Student: The target is a histidine kinase/HSP90-like ATPase domain-containing protein from Streptosporangiaceae.

Target sequence: MTTPTMAAVSAQRRFPGESEQVSQVRTWVDGLLPGDCPRRADVAVVVSELVTNALVHSVSGMGGSFAVRAAIDATSVELSVADQGPRPIPAAREPDASGWGLAVIVAELVDEIRTTITPAGRTTWCRLTWPNGRS

Starting minibinder: SRVGREVKEVMKSFPQVEVVGSLFEEYEDENITYTYFFYRDKRRKSIITVDTREGSELVFLWIGGKKYVFKNVEEFKAFMRKVLN

Structure prediction before any mutation:
């Protein structure tokens, strides 16, 4: 049974953990968006912040790599950035306000943001939505 | 969570406070989840961050460049009334 809803695009790509890759990811994601996406500029900011977070705060920026996944339909985009390096699991992790500036910018632009941390790595996922133009 | 819901109700009671968003940070192997709530104080034009941990009564607050820890929502509420009124 086919789903009668909207068309969807799903893509994933791995990038080297180098600072020049921020623009490469931004261009790659931009190319996946609908031509009339009203949130195109917001998506560019969110992508840049998420990738910068991976490069600055994980082993991916120390000679590793990271993966970006995008799932896009007529009214939404879901983005995730996954770090691939191992990391120790802390016994307790206290909130650290020093990095909240980047998280606030992303949280202001997105409808939902979630970070999941395991021994295998860290994945930060978010979703942006916009109204259907024909509604 | 109950503490997160109570924090939302406290912050909703201040008319100058605007919700910016939230973030969930989950450490699966340790079964630890933090929820970060972000607010804008429109009067001061500044960001207020409140953090909660699943299964804990503690409330963490970042306001005015300072970090505060409260043992429960009632202490957090009393503090916010003093600083935002």
């Amino acid at each position: 049974m086919t789903t009668p809803t909207m068309a969807a695009v799903s893509a994933q790509r791995r990038f080297p953990g180098e600072s020049e890759q921020v623009s490469q990811v931004r261009t790659w994601v931009d190319g996946l968006l609908p031509g009339d996406c009203p949130r195109r500029a917001d998506v560019a900011v969110v992508v840049s912040e998420l990738v910068t977070n991976a490069l600055v705060h994980s082993v991916s920026g120390m000679g590793g790599s990271f993966a970006v996944r995008a799932a896009i339909d007529a009214t939404s985009v879901e983005l995730s950035v996954a770090d691939q390096g191992p990391r120790p699991i802390p016994a307790a992790r206290e909130p650290d306000a020093s990095g909240w500036g980047l998280a606030v910018i992303v949280a202001e632009l997105v409808d939902e943001i979630r970070t999941t941390i395991t021994p295998a790595g860290r994945t930060t996922w978010c979703r942006l939505t916009w109204p259907n133009g024909r509604s | 969570s109950r503490v997160g819901r109570e924090v939302k109700e406290v912050m909703k009671s201040f008319p100058q406070v605007e919700v910016v968003g939230s973030l969930f940070e989950e450490y699966e192997d340790e079964n630890i989840t933090y929820t970060y709530f972000f607010y804008r104080d429109k009067r001061r034009k500044s960001i207020i961050t409140v953090d909660t941990r699943e299964g804990s009564e503690l409330v963490f607050l970042w306001i005015g460049g300072k970090k505060y820890v409260f043992k429960n929502v009632e202490e957090f509420k009393a503090f916010m009334r003093k600083v935002l009124n």

Every structure and outcome here comes from comparing computed predictions, and none is measured.

How should the binder's Phe24→Tyr/Tyr36→Met mutant rank against the starting design?

Tutor: About level in predicted binding, so the start remains the parent, the design each new mutant is made from. Like phenylalanine, Tyr24 forms backbone hydrogen bonds with the target's Ile113 and Thr115 and rests against its Arg114. In the binder's second strand, Met36 keeps the contact with target Trp100 and adds Arg93. Binder Asp51 gains a salt bridge and Tyr34 a hydrogen bond, without net benefit.

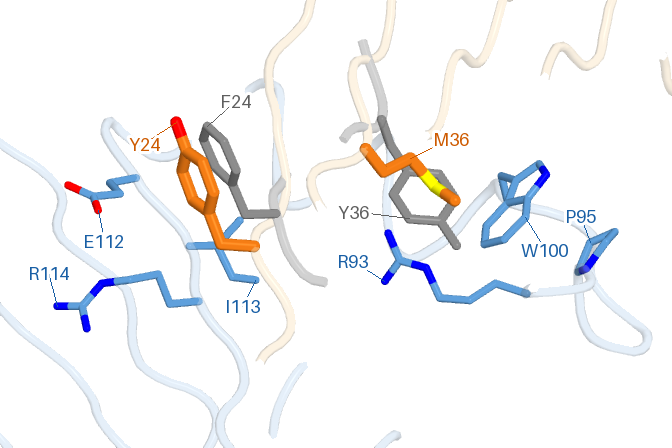
Phe24→Tyr/Tyr36→Met, with old side chains gray, new ones orange and target residues, including Arg93, Trp100 and Arg114, blue. Throughout, dashed lines are the polar contacts of just the one model drawn; the text counts only contacts that most of the models share.

Student: Is the Asp29→Lys mutant predicted to hold the target more tightly?

Tutor: Seemingly not; its modelled grip loosens. Asp29 sits in a binder loop against the target's Pro119, and with lysine there is no reliable placement of the binder. The reversed charge or longer side chain may be responsible.

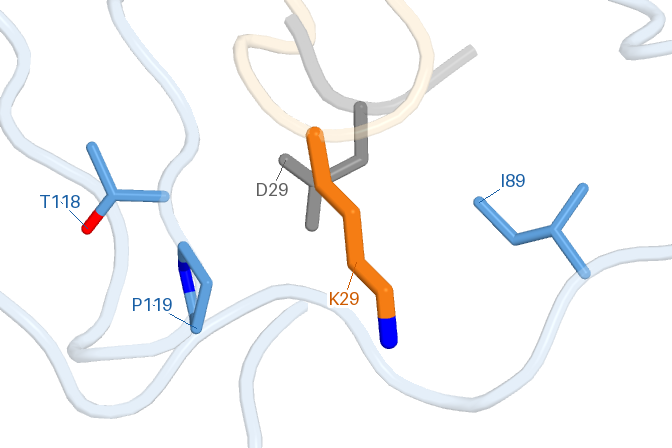
Asp29→Lys beside target Ile89, Thr118 and Pro119.

Student: Does Tyr34→Asn strengthen predicted binding?

Tutor: Yes, computed binding strengthens, and this mutant becomes the parent. Tyr34, in the second strand, lies against the target's Pro95, whereas the smaller, polar asparagine makes no consistent target contact in this mutant. The contacts don't explain the gain.

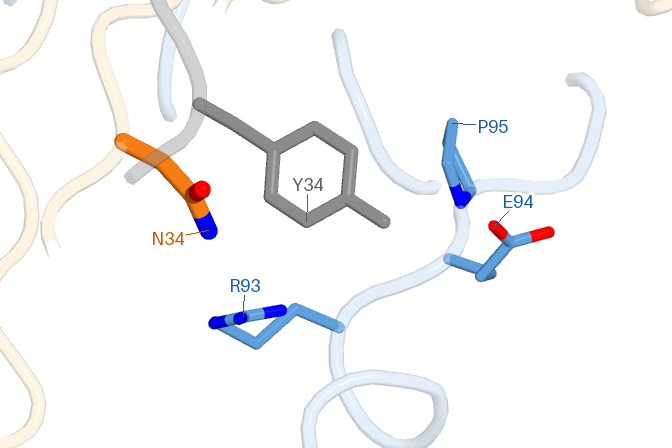
Tyr34→Asn near target Arg93, Glu94 and Pro95.

Student: Any expected binding benefit from Glu28→Pro?

Tutor: Yes, a predicted benefit, and it is carried forward. In this loop, proline still touches the target's Thr116 and Thr118, but glutamate's backbone hydrogen bond with Ile117 disappears. Binder Glu26 gains a salt bridge to target Arg114, and binder Phe24 reaches target Glu112, while the binder's Asp29 and Trp62 lose contacts. Proline restricts the backbone, which may steady the end of the first strand.

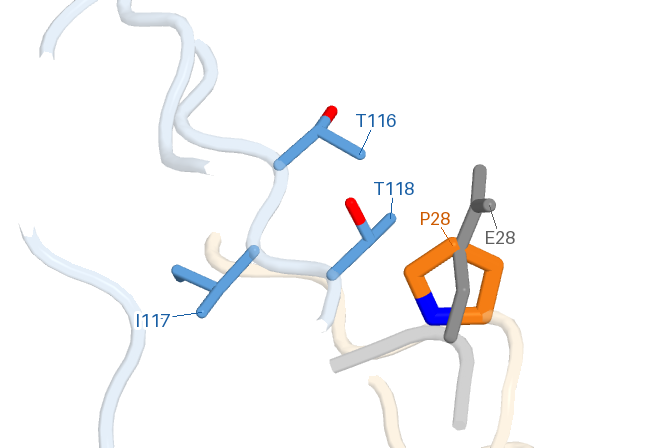
Glu28→Pro with target Thr116, Ile117 and Thr118.

Student: Is Leu23→Pro/Glu25→Asp predicted to improve on this parent?

Tutor: No, it is a large step backward. In the parent, Leu23 touches target Ile113 and Glu25 touches target Ile117; the mutant has no dependable bound arrangement. Proline lacks a backbone amide hydrogen and tends to disrupt strands, so it may spoil the first strand's pairing with the target, though aspartate could contribute.

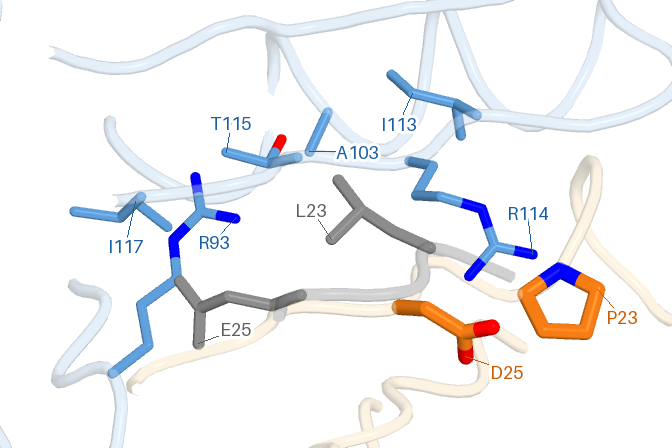
Leu23→Pro/Glu25→Asp laid onto the parent's pose, near target Ile113, Thr115 and Ile117.

Student: Where should Phe24→Lys rank against the parent?

Tutor: Level in predicted binding, so Phe24 stays. Lysine gives up the ring's contacts with target Glu112 and Arg114, and binder Glu26 loses its salt bridge, but the backbone bonds to target Ile113 and Thr115 persist. Together with the earlier tyrosine, this suggests that position 24 works mainly through its backbone.

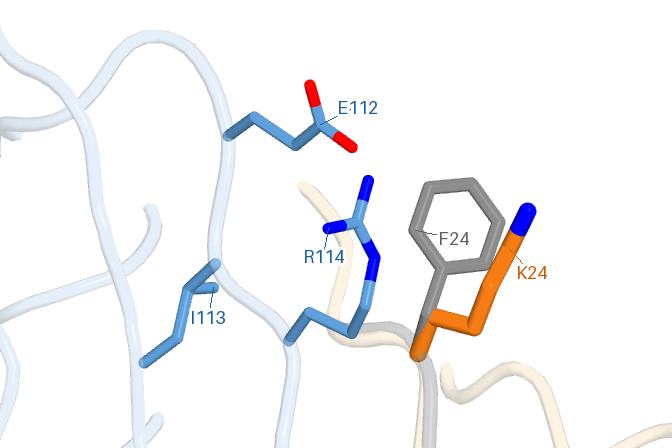
Phe24→Lys beside target Glu112, Ile113 and Arg114.

Student: Does the Pro28→Asp mutant hold on more tightly in the model?

Tutor: Seemingly not; its predicted grip loosens sharply. Aspartate restores the backbone bond to target Ile117 and keeps Thr118, but loses Thr116, and the binder's Phe24 and Glu26 each lose some packing. Both acidic residues make that bond and both trail proline, so a rigid, uncharged residue seems to be worth more here.

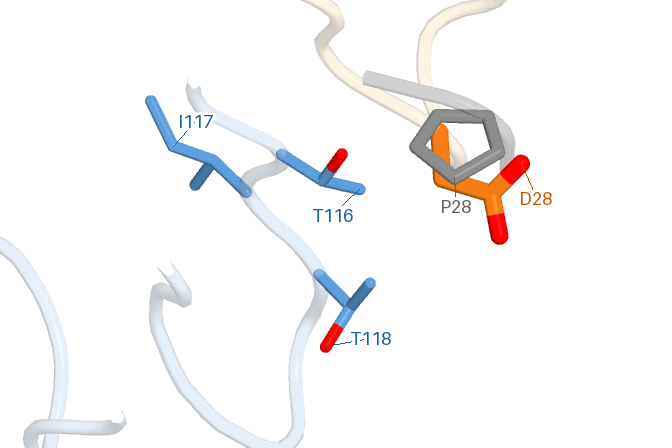
Pro28→Asp with target Thr116, Ile117 and Thr118.

Student: Is Leu23→Asp expected to strengthen binding?

Tutor: No, predicted binding gets much weaker. Leucine meets the target's hydrophobic Ile113, and with aspartate the binder cannot be placed with confidence. Burying a charge against a nonpolar surface is costly, which probably explains the loss.

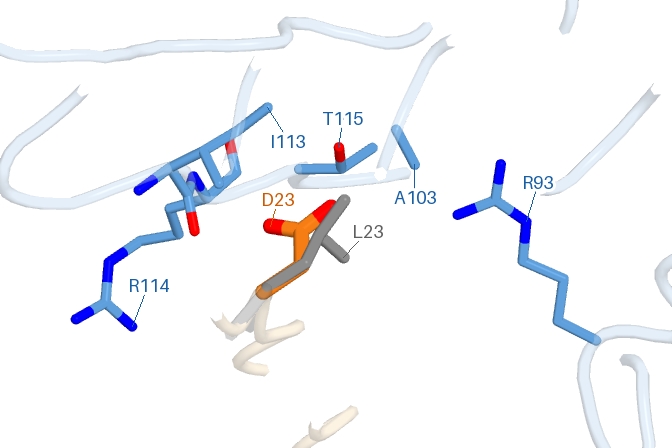
Leu23→Asp laid onto the parent's pose, near target Ala103, Ile113 and Thr115.

Student: Any predicted benefit from Gly21→Met?

Tutor: None; it is a major liability in the model. Gly21, in the first strand, only grazes the target's Ala107. Methionine reaches that residue plus Val110, Glu112 and Ile113, but the binder shifts, parting its Phe38 from target Trp100 and its Ile47 from target Val104. There seems to be no room for bulk here, so the added contacts come at the expense of the overall fit.

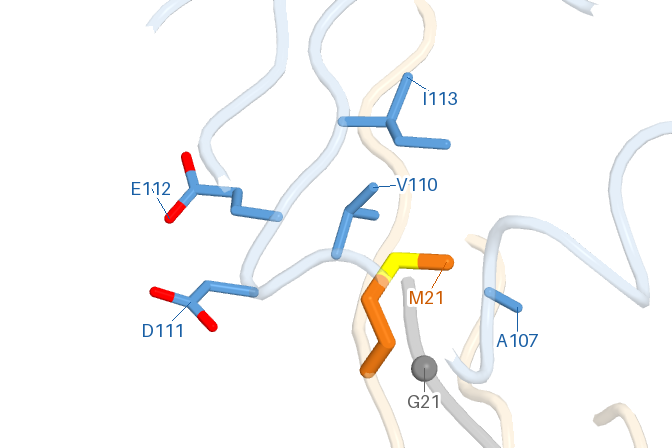
Gly21→Met among target Ala107, Val110, Glu112 and Ile113.

Student: Is Phe38→Ala/Arg40→Ala predicted to be an improvement?

Tutor: No, a big step backward. From the second strand, Phe38 covers Trp100, Ala103, Val104 and Ala107 on the target's helix, while Arg40 forms a salt bridge with its Glu108. With two alanines, no convincing complex emerges. Losing hydrophobic cover and a charge pair probably accounts for this, though their shares can't be separated.

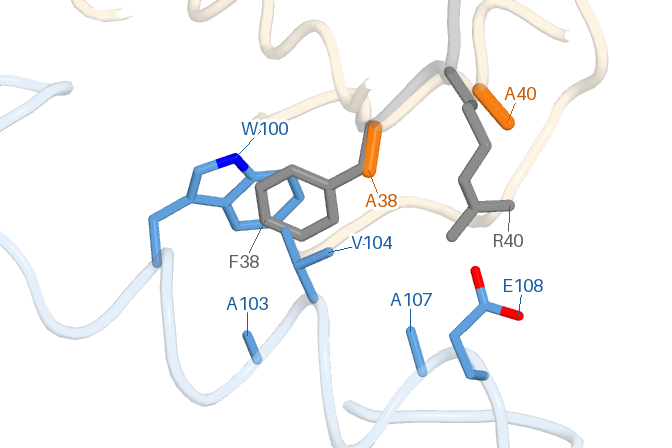
Phe38→Ala/Arg40→Ala facing target Trp100, Ala103, Val104, Ala107 and Glu108.

Student: How does Leu23→Met/Glu30→Tyr rank?

Tutor: Below the parent in predicted binding. Met23 keeps leucine's contact with target Ile113 and adds Ala103. In the loop, Tyr30 reaches target Ile89, where glutamate has no lasting partner. These added contacts don't explain the decline, and neither replacement can be singled out.

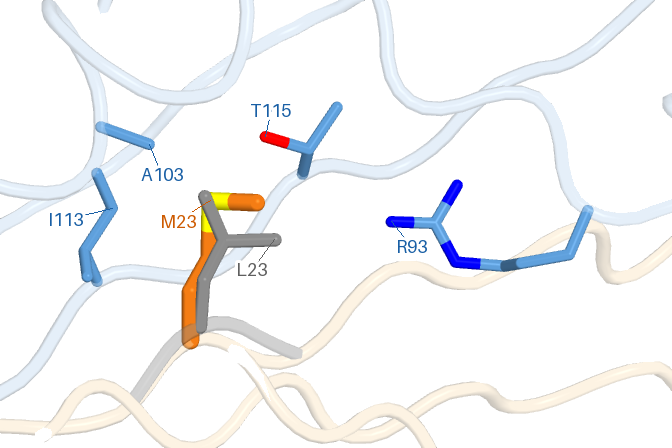
Leu23→Met with target Arg93, Ala103, Ile113 and Thr115.

Student: Is the Glu25→Gln mutant expected to grip more tightly?

Tutor: Seemingly not; its predicted grip stays similar, and Glu25 is retained. Both side chains lie against the target's Ile117, which suggests that their shared length matters more than the charge.

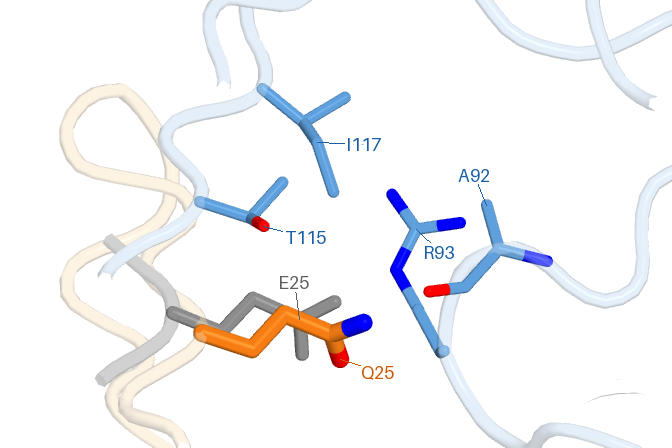
Glu25→Gln near target Ala92, Arg93, Thr115 and Ile117.

Student: Is Tyr36→Phe/Phe38→Leu expected to strengthen binding?

Tutor: No, predicted binding gets much weaker. Phe36 loses tyrosine's contact with target Trp100, and Leu38 keeps the target's Trp100 and Val104 but misses Ala103 and Ala107. Binder Glu18 also comes near the like-charged target Glu108. The helix seems to need a matching shape as well as hydrophobicity, though either replacement could be responsible.

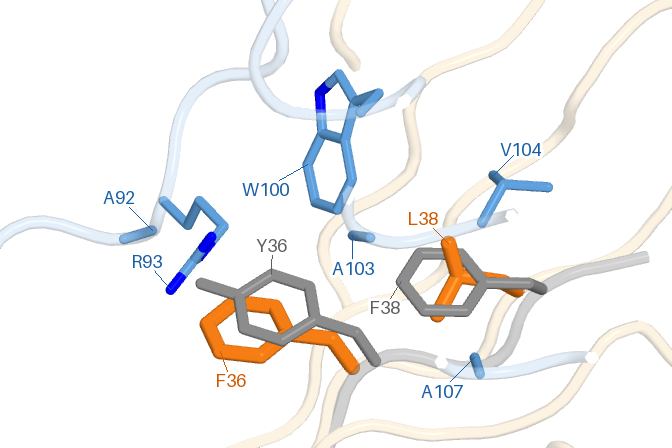
Tyr36→Phe/Phe38→Leu facing target Trp100, Ala103, Val104 and Ala107.

Student: Any expected binding benefit from Leu23→Met/Asp51→Val?

Tutor: Yes, a predicted benefit, and both replacements enter the parent. Met23 keeps target Ile113 and now reaches Trp100, which binder Phe38 releases. In the third strand, Asp51 has no stable contact, whereas valine settles against target Pro95. The binder's Tyr27 and Ile32 also gain contacts with that target loop. A nonpolar side chain plausibly suits the proline ring, but neither replacement is tested alone, so the credit can't be assigned.

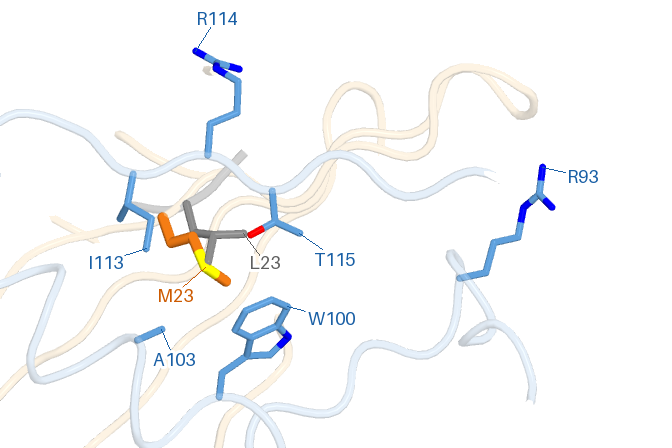
Leu23→Met with target Trp100, Ala103 and Ile113.

Student: Is Tyr27→Ser/Tyr36→Ala predicted to improve on this parent?

Tutor: No, it is a serious predicted setback. Tyr27 spans the target's Pro90, Ala92 and Ile117, and Tyr36 leans on its Ala97 and Trp100. With both rings gone, the binder's position becomes uncertain. Small side chains presumably leave these surfaces uncovered, though either loss could dominate.

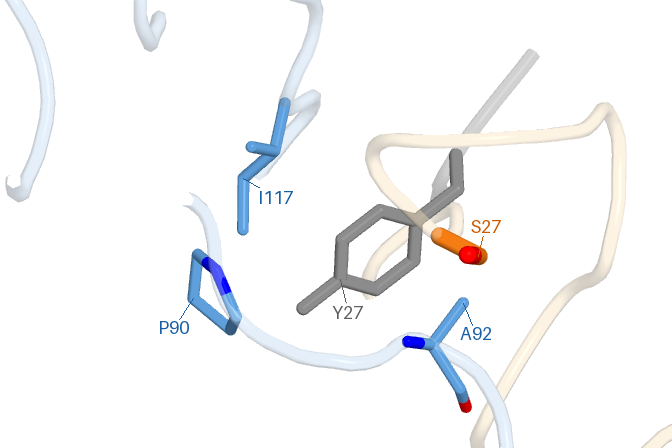
Tyr27→Ser laid onto the parent's pose, beside target Pro90, Ala92 and Ile117.

Student: How should Phe24→Asn/Arg40→Pro rank against the parent?

Tutor: Far below it in predicted binding. In the parent, Phe24 pairs with the target's strand and Arg40 with its Glu108; the mutant yields no trustworthy complex. Since position 24 tolerates lysine, the likelier cause is proline, which removes the charge and may distort the second strand, but that is an inference.

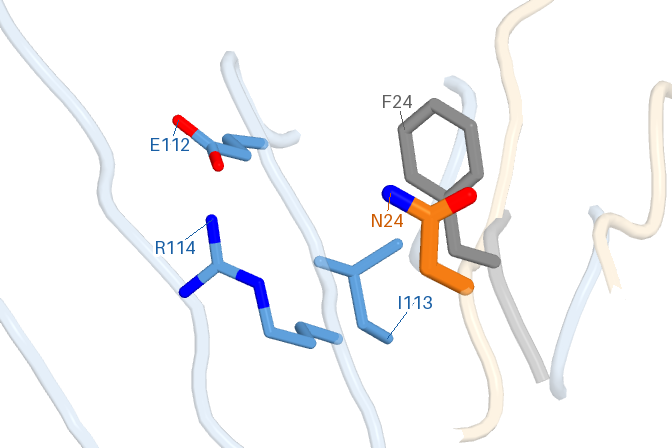
Phe24→Asn with target Glu112, Ile113 and Arg114.

Student: Which design ranks best overall?

Tutor: The one carrying Leu23→Met/Glu28→Pro/Tyr34→Asn/Asp51→Val. It is predicted to bind far better than the start, with a confidently modelled interface.

Its sequence: SRVGREVKEVMKSFPQVEVVGSMFEEYPDENITNTYFFYRDKRRKSIITVVTREGSELVFLWIGGKKYVFKNVEEFKAFMRKVLN

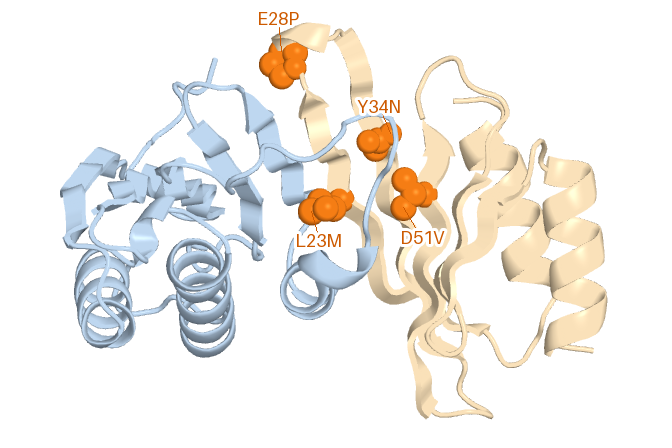
The whole complex, with the target pale blue, the binder pale orange and side chains that differ from the start as orange spheres.

Student: What does this target want from a binder?

Tutor: The predictions favor a first strand whose backbone, at positions 24 and 26, pairs with the target's Ile113, Thr115 and Ile117. Side chains at binder positions 24 and 25 allow some variation, but the models prefer glycine at 21, a hydrophobic residue at 23 and proline at 28.

Against the target's helix, they favor the binder's aromatic Tyr36 and Phe38, with positively charged Arg40 opposite target Glu108. Along the target loop from Pro90 to Pro95, they favor binder Tyr27, a small polar residue at 34 and a nonpolar one at 51, although several of these preferences rest on paired replacements.

They argue against bulk at 21, an acidic residue at 23 or 28, lysine at 29, proline within the strands, and trimming the aromatic side chains that cover the target's helix and loop.